Side-chain swaps in a minibinder against a MutT family NTP pyrophosphohydrolase

The site on this alphaproteobacterial MutT family NTP pyrophosphohydrolase poses a mixed chemical problem. Aromatic and aliphatic groups in its loops lie among many arginines and lysines, with a few glutamates on a nearby helix. A binder has to cover the nonpolar surface while leaving the charged groups with either partners or water. All structures and outcomes here come from computation, and no affinity has been measured.

Target sequence: MKQTLSVADTVMSLSHPLNRAWRSVERLFRRPARLQIAALCYRFRNGVLEVLLVSSKSSGRWILPKGWPILHRKAHRTAGIEAFEEAGVVGKVSKKPYARFRSTKGFNHDFRVRTDVLVFLLRAEAQKDDFPEAGQRTALWLPIDEAIGRCSEEGLAAVLRLLKHDMAARQTA

Starting binder sequence: QDEFRKLSKKFDAFLDFLEENQEVFSEPEGKKIAMKVHNQFEEAWDKYQKEYDFDYLLSSDDDDDD

Structure prediction before any mutation:
């Protein structure tokens, strides 16, 4: 299989004057990283910290419930909305962000979607069977160590390790 | 705004489908389709992101009516 150079890679190999001109044009079309809002739903069952992960309909990739910001709505409220719409979870959402990680989807340099995922904690109080995206994704409550092992993205795994550490510290007080 | 939210969920589903079917989307025609869908979403996002008030969105003040 032959590797195909992208337009960006080709420009980087050009002479200094053309590279400078291309960087000026690229700067005009460059976009800031997009923001998504995620809910890290957690609960304790029999003393075990559990978190909720959802999968895509067609794969075993495990992620948090998340979505794009909602105009005129605070991010922590968006996190609660996404938890309900994607997994049926209802609970108390922290008003302050818990963590942030970068998510990248795609398979090569020419097609990569990068987002910053802002994570809010949600202490789960209930889970409904009737919710907007029911049947579109599998939602699983997993012990924290199993959830870390199933994560599709290292950034999410790092957030889950942080949660494990924080919750262990609270329990030993 | 509801329309962008619906579009965004379809786009997220498409990205999941793309990652699960990388062999198809690594071929030239598959790449063309993926780039077309991505560009359409980028145009919609560019239009709507200009309306966000990020100071309000990231605020942790006590409950508003939102």
């Amino acid at each position: 299989m032959k590797q195909t150079l992208s337009v960006a890679d080709t420009v980087m190999s050009l002479s200094h004057p053309l590279n400078r001109a291309w960087r000026s044009v690229e700067r005009l079309f460059r976009r800031p990283a997009r923001l998504q809002i995620a809910a890290l739903c957690y609960r304790f069952r029999n003393g075990v910290l559990e978190v909720l992960l959802v999968s895509s309909k067609s794969s075993g990739r495990w992620i948090l419930p998340k979505g794009w910001p909602i105009l005129h709505r605070k991010a922590h409220r968006t996190a609660g909305i996404e938890a309900f719409e994607e997994a049926g979870v209802v609970g108390k959402v922290s008003k302050k962000p818990y963590a942030r990680f970068r998510s990248t989807k795609g398979f090569n340099h020419d097609f990569r979607v990068r987002t910053d995922v802002l994570v809010f904690l949600l202490r789960a109080e209930a889970q409904k069977d009737d919710f907007p995206e029911a049947g579109q994704r599998t939602a699983l409550w997993l012990p924290i160590d199993e959830a870390i092992g199933r994560c599709s993205e290292e950034g999410l795994a790092a957030v889950l390790r942080l949660l494990k550490h924080d919750m262990a510290a609270r329990q030993t007080a | 705004q509801d329309e962008f939210r619906k579009l965004s969920k379809k786009f997220d589903a498409f990205l999941d489908f793309l990652e699960e079917n990388q062999e198809v989307f690594s071929e030239p025609e598959g790449k063309k389709i993926a780039m077309k869908v991505h560009n359409q979403f980028e145009e919609a996002w560019d239009k709507y992101q200009k309306e966000y008030d990020f100071d309000y969105l990231l605020s942790s003040d006590d409950d508003d009516d939102d």

The binder has 66 residues, forming three helices and an acidic tail. Each design is made from the current lead and compared with it, beginning with the starting binder. Swaps always refer to binder positions.

The first design makes the swap Ser60Asp in the tail, where the serine lies against target Lys95. Predicted affinity stays about level with that of the current lead, so the swap is not kept. The aspartate touches target Lys95 and Lys96 but forms no salt bridge with either, and an exposed charge may gain little from mere proximity.

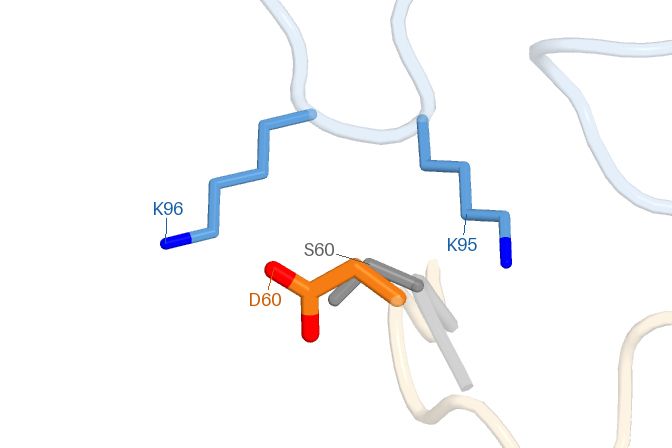
Ser60Asp beside target Lys95 and Lys96, with the old side chain in gray, the new one in orange and target residues in blue. In every panel, a dashed line is a polar contact in that particular model; the text goes by what most predictions agree on, which may be fewer bonds.

Gln1Pro changes the binder's first residue, which rests on target Leu71. In the model, this variant performs on par with the current lead and is set aside. Proline touches the same leucine, suggesting that this contact at the chain end does not need the glutamine amide.

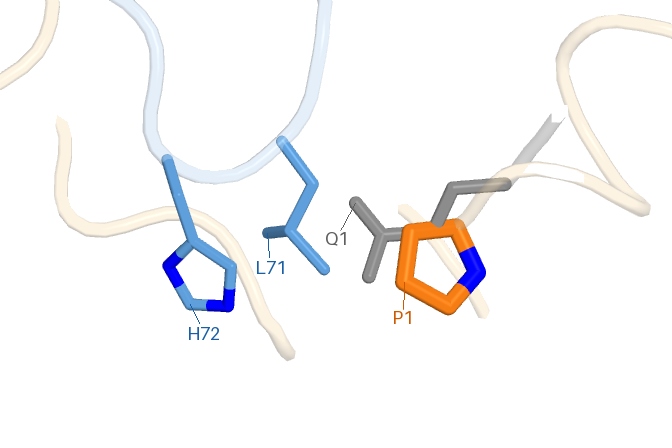
Gln1Pro with target Leu71 and His72.

Arg5Thr replaces a first-helix arginine that lies along target Ile70 and forms salt bridges with target Glu82 and Glu85. Against the current lead, it likely ties on predicted binding, and the arginine stays. Threonine makes no lasting contact, and binder Lys9 also loses its bridge to target Glu82. These ion pairs may return little more than it costs to strip water from their charges.

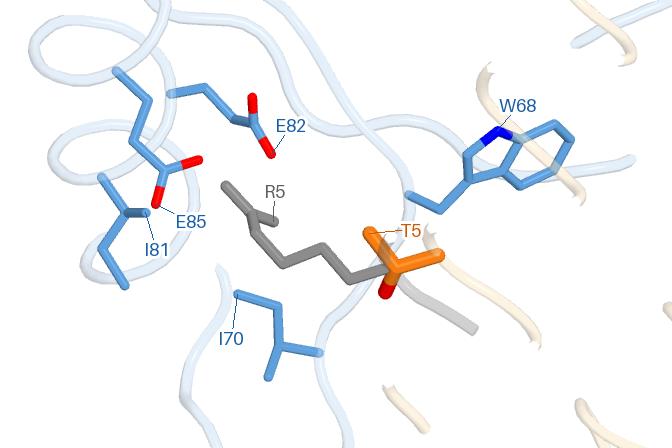
Arg5Thr with target Trp68, Ile70, Ile81, Glu82 and Glu85.

At the end of the first helix, Ser26Thr alters a residue that only grazes target Phe107. The modelled interface is plausibly as stable as before, and the swap is dropped. Threonine has no persistent partner on the target, so its extra methyl probably has nothing to cover.

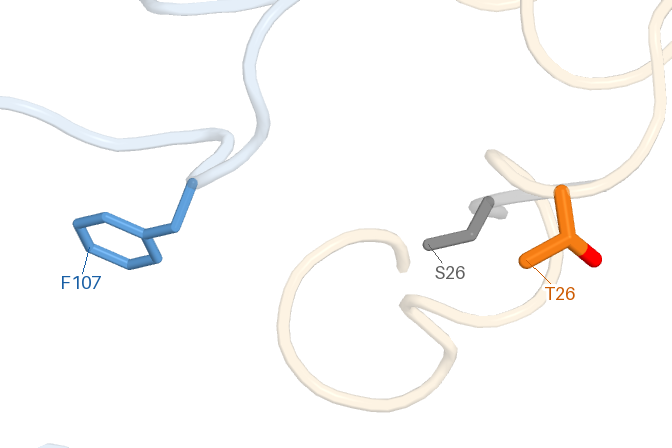
Ser26Thr near target Phe107.

Leu18Arg puts a charge in place of a first-helix leucine nestled against target Phe107 and Phe111. Scoring suggests essentially unchanged binding, and the leucine is retained. Arginine gives up both ring contacts and hydrogen-bonds to the backbone of target Gly106. Binder Leu15 and Gln22 lose contacts too, while binder Glu20 gains a hydrogen bond to target Ser58. New polar interactions may be offsetting the lost nonpolar ones.

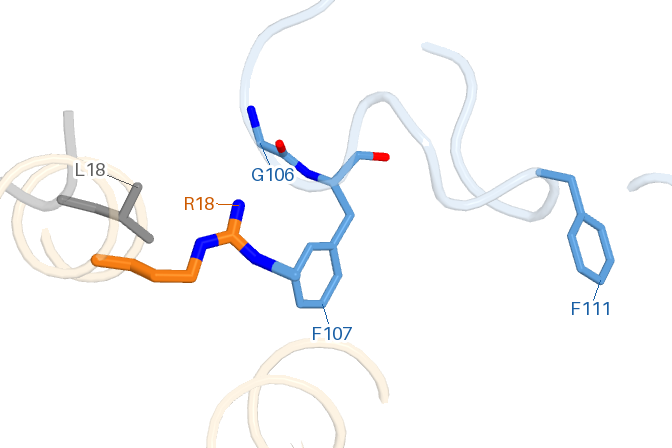
Leu18Arg with target Gly106, Phe107 and Phe111.

In the second helix, Lys31Gly removes a side chain that brushes target Asn108. As modelled, the variant looks like neither a better nor a worse binder than the current lead, and it is not adopted. Glycine makes no steady contact. Target Phe111 loses binder Ala34 but picks up binder Phe25, so this patch appears able to exchange partners at little cost.

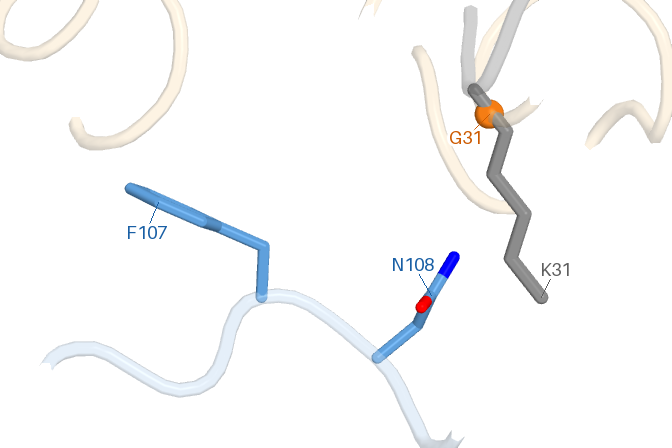
Lys31Gly with target Phe107 and Asn108.

Another design combines Gln1Phe, Leu57Met and Asp66Glu. Gln1 touches target Leu71, and the terminal Asp66 just reaches target Arg77. Leu57, in the third helix, lies against target Pro69 and Ala75 and shares a backbone hydrogen bond with the latter. Computed affinity stays about level, and none of the swaps is kept. Phe1 and Glu66 find no stable partners, while Met57 preserves the leucine's contacts and adds target Lys74. The backbone bond survives, as might be expected of one that uses no side-chain atoms.

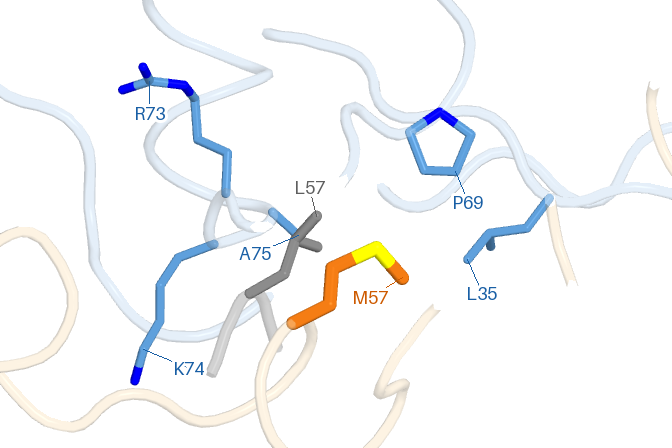
Leu57Met with target Leu35, Pro69, Arg73, Lys74 and Ala75.

Glu19Ile, Phe41Tyr and Phe54Lys are then made together. Glu19, in the first helix, forms a salt bridge with target Arg61, touches target Lys105 and hydrogen-bonds to the backbone of target Gly106. Phe41, in the second, leans on target Trp68, and Phe54, in the third, skims target Leu35. The variant is predicted to perform worse than the current lead and is discarded. It cannot be placed reliably on the target, so its contacts are unknown. Isoleucine cannot reproduce the glutamate's polar bonds, and the other swaps bring polar groups toward nonpolar partners, but any of the three could be responsible.

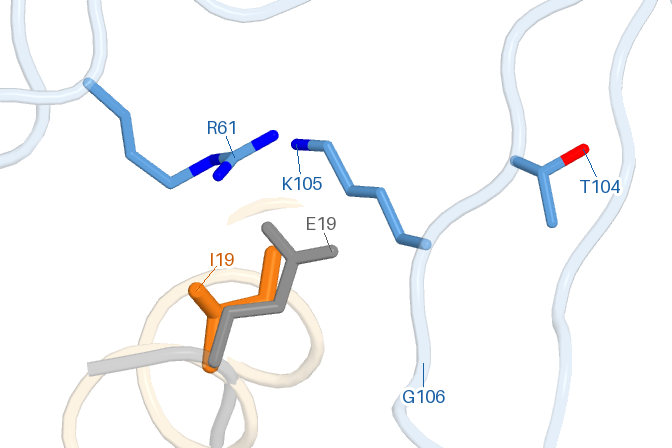
Glu19Ile with target Arg61, Thr104, Lys105 and Gly106, the variant laid onto the earlier design's pose.

Gln49Asp changes a second-helix residue with no regular target contact. It likely ties with the current lead on computed binding and is not carried forward. The aspartate only just reaches target Arg34, while binder Asp46 gains a salt bridge to that arginine. Since binder Glu42 already pairs with it, further negative charge may add little.

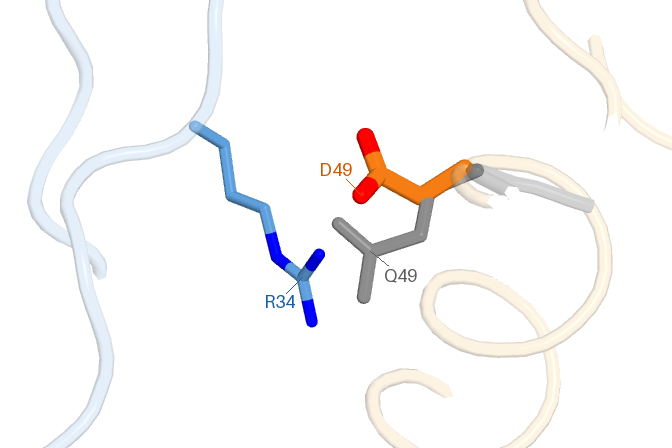
Gln49Asp near target Arg34, the old binder laid onto the new pose.

Asp64Lys reverses a charge in the tail, where the aspartate has glancing contact with target Lys74. The predicted interface is plausibly as stable as before, and the aspartate remains. The lysine engages nothing consistently, perhaps because a flexible tail can turn an unsuitable charge toward solvent.

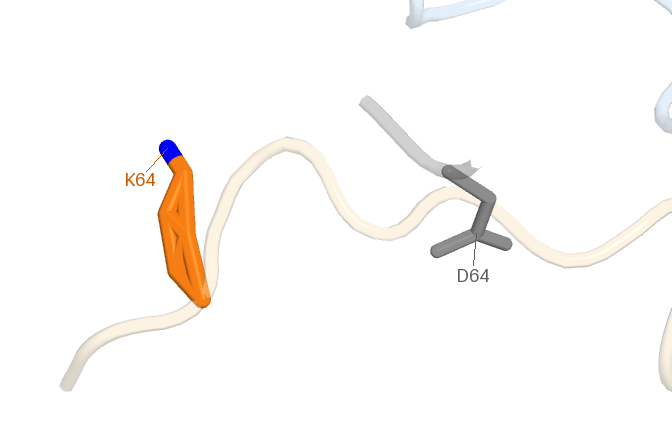
Asp64Lys, with the old binder laid onto the new pose and no target residue close enough to be drawn.

Tyr52Leu lies in the loop between the second and third helices. The tyrosine covers target Pro69 and Leu71 and hydrogen-bonds to the Pro69 backbone. Scoring suggests better binding to the target, and this design becomes the current lead. Leucine keeps both nonpolar contacts, binder Tyr48 takes over the hydrogen bond, and binder Glu51 no longer touches target Leu71. A smaller aliphatic group may fit this surface more comfortably, with a neighbor supplying the polar bond.

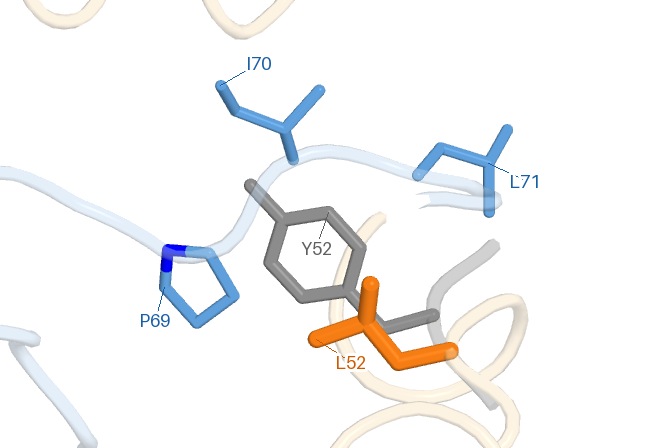
Tyr52Leu with target Pro69, Ile70 and Leu71.

Asn39Asp adds a charge at a second-helix position that has no steady hold on the target. In the prediction, the variant looks neither better nor worse than the current lead, so it is left behind. The aspartate is likewise unpaired, which probably explains the lack of effect.

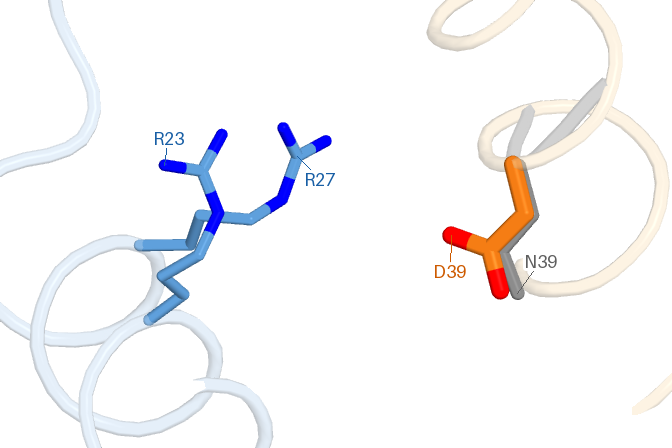
Asn39Asp with target Arg23 and Arg27.

Ser8Gly removes a small first-helix side chain that sits against target Trp68. Predicted affinity rises relative to the current lead, and the swap joins Tyr52Leu in the new lead. The Gly8 backbone hydrogen-bonds to target Trp68, and binder Tyr48 gains contact with target Pro69. Glycine usually costs a helix some stability, but here it may let the tryptophan approach the main chain more closely.

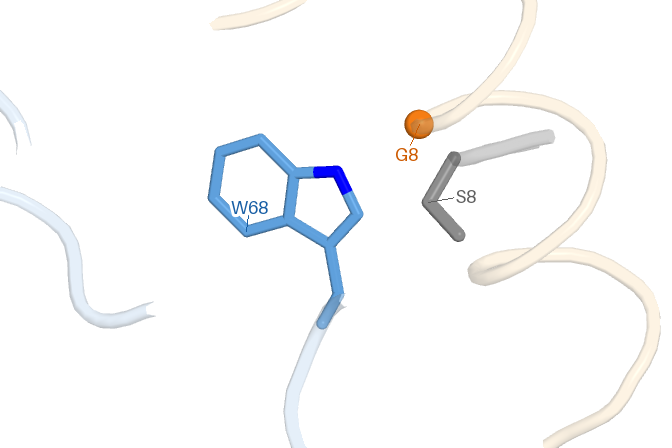
Ser8Gly beside target Trp68.

Leu18Ala, Phe25Ile and Phe41Leu shrink three nonpolar side chains at once. In the current lead, Leu18 and Phe25 of the first helix both contact target Phe107, and Phe41 contacts target Trp68. The variant performs worse in the model, and all three swaps are rejected. Ala18 and Ile25 still touch target Phe107, with Ile25 also reaching Phe111, but Leu41 loses the tryptophan. Salt bridges from binder Lys9 to target Glu82 and from binder Asp46 to target Arg31 also disappear. Thinner coverage of the aromatic rings is a plausible cause. Phe41 is replaced both here and in the earlier losing design, though never alone, so its role remains a suspicion.

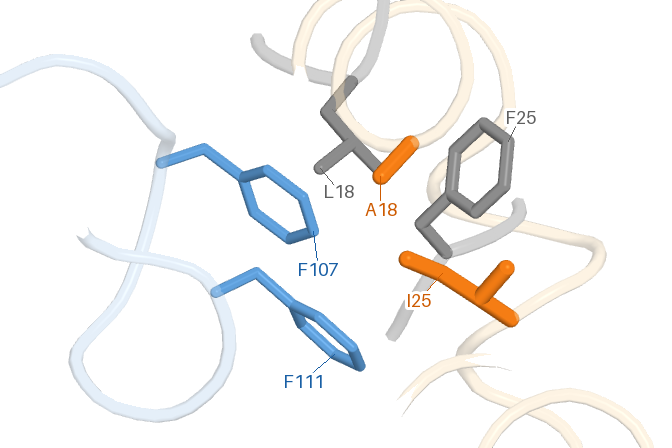
Phe25Ile and Leu18Ala with target Phe107 and Phe111.

Asp2Ser, Trp45Met and Leu57Ile form the next design. Asp2, near the chain start, has no settled contact. Trp45, in the second helix, spans target Arg34, Trp68 and Pro69, while Leu57 touches target Pro69 and Ala75 and is backbone-bonded to Ala75. This design likely wins on predicted binding by a large margin and becomes the current lead. Ser2 lies against target Ile70 and Leu71 and hydrogen-bonds to the Leu71 backbone. Met45 and Ile57 keep their predecessors' partners except target Pro69, which also loses binder Tyr48 and gains binder Phe4. Binder Glu42 and Gln49 gain hydrogen bonds to target Arg34. Less bulk at position 45 and a new anchor at position 2 may let the helices seat better, but no swap can be credited individually.

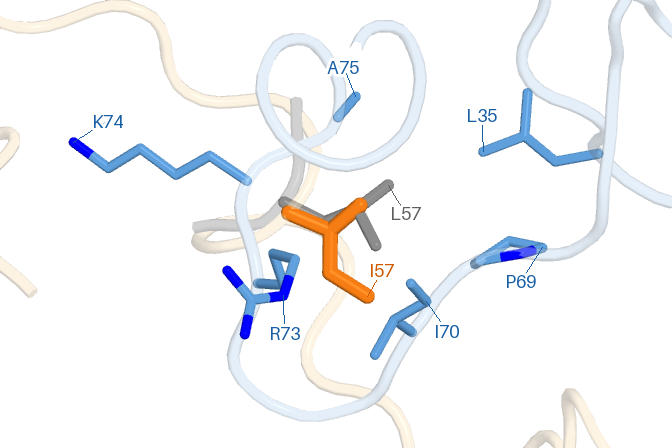
Leu57Ile with target Leu35, Pro69, Ile70, Arg73, Lys74 and Ala75.

Phe11Arg, Gln22Lys and Asp66Gln all make the binder more positive. In the current lead, first-helix Phe11 and Gln22 touch target Val113 and Phe107 respectively, and Asp66 forms a salt bridge with target Arg77. The computed interface is plausibly as stable as before, and the lead is unchanged. Arg11 keeps the valine contact and reaches target Trp68, but sits near the like charge of target Arg34. Lys22 still touches Phe107, and Gln66 loses the salt bridge. Gains and losses may cancel, with the long arginine and lysine stems serving as nonpolar surface.

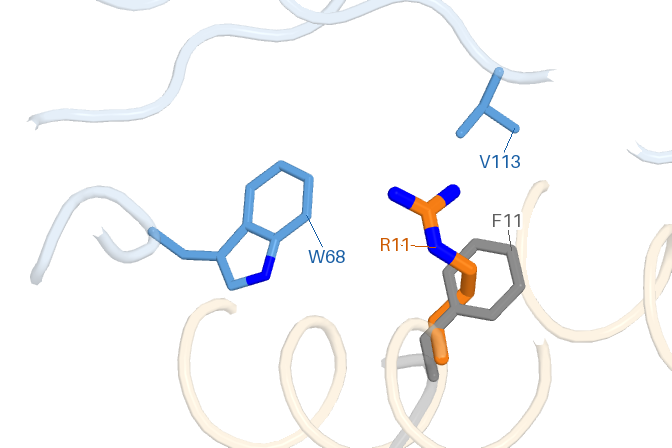
Phe11Arg with target Trp68 and Val113.

The best design overall carries Asp2Ser, Ser8Gly, Trp45Met, Tyr52Leu and Leu57Ile. It is predicted to bind far better than the starting binder, and its interface is modelled with confidence.

Final binder sequence: QSEFRKLGKKFDAFLDFLEENQEVFSEPEGKKIAMKVHNQFEEAMDKYQKELDFDYILSSDDDDDD

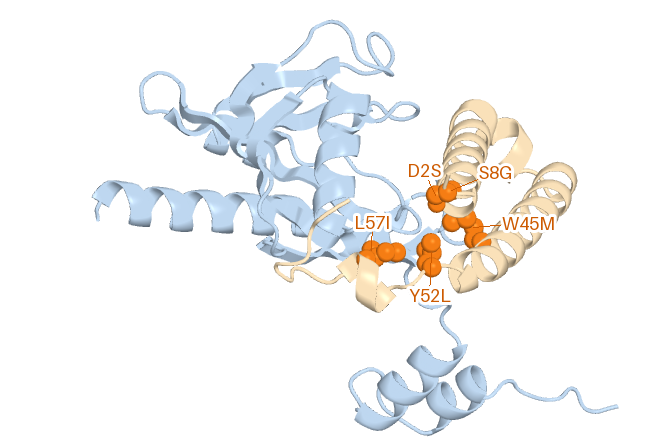
The final complex, with the target in pale blue, the binder in pale orange and side chains that differ from the start as orange spheres.

The predictions favor a close fit to the target loop from Trp68 to Leu71. The best support is for glycine at binder position 8, whose backbone can bond to the tryptophan, and leucine at 52, over the proline and leucine. A small polar residue at 2, a flexible nonpolar one at 45 and isoleucine at 57 are favored as a set, with 57 keeping its backbone bond to target Ala75.

In the final model, binder Leu18, Phe25, Ala34 and Met35 cover target Phe107 and Phe111, a patch that tolerates some rearrangement. Acidic binder residues at 16, 19, 42 and 46 pair with target Lys105, Arg61, Arg34 and Arg31, although none is tested alone. The predictions argue against shrinking binder positions 18, 25 and 41 together, and against removing the Glu19 carboxylate while making 41 and 54 more polar. Keeping Glu19 and Phe41 is therefore the cautious choice. Charge changes in the tail, or extra acids at 39 and 49, bring no clear predicted gain.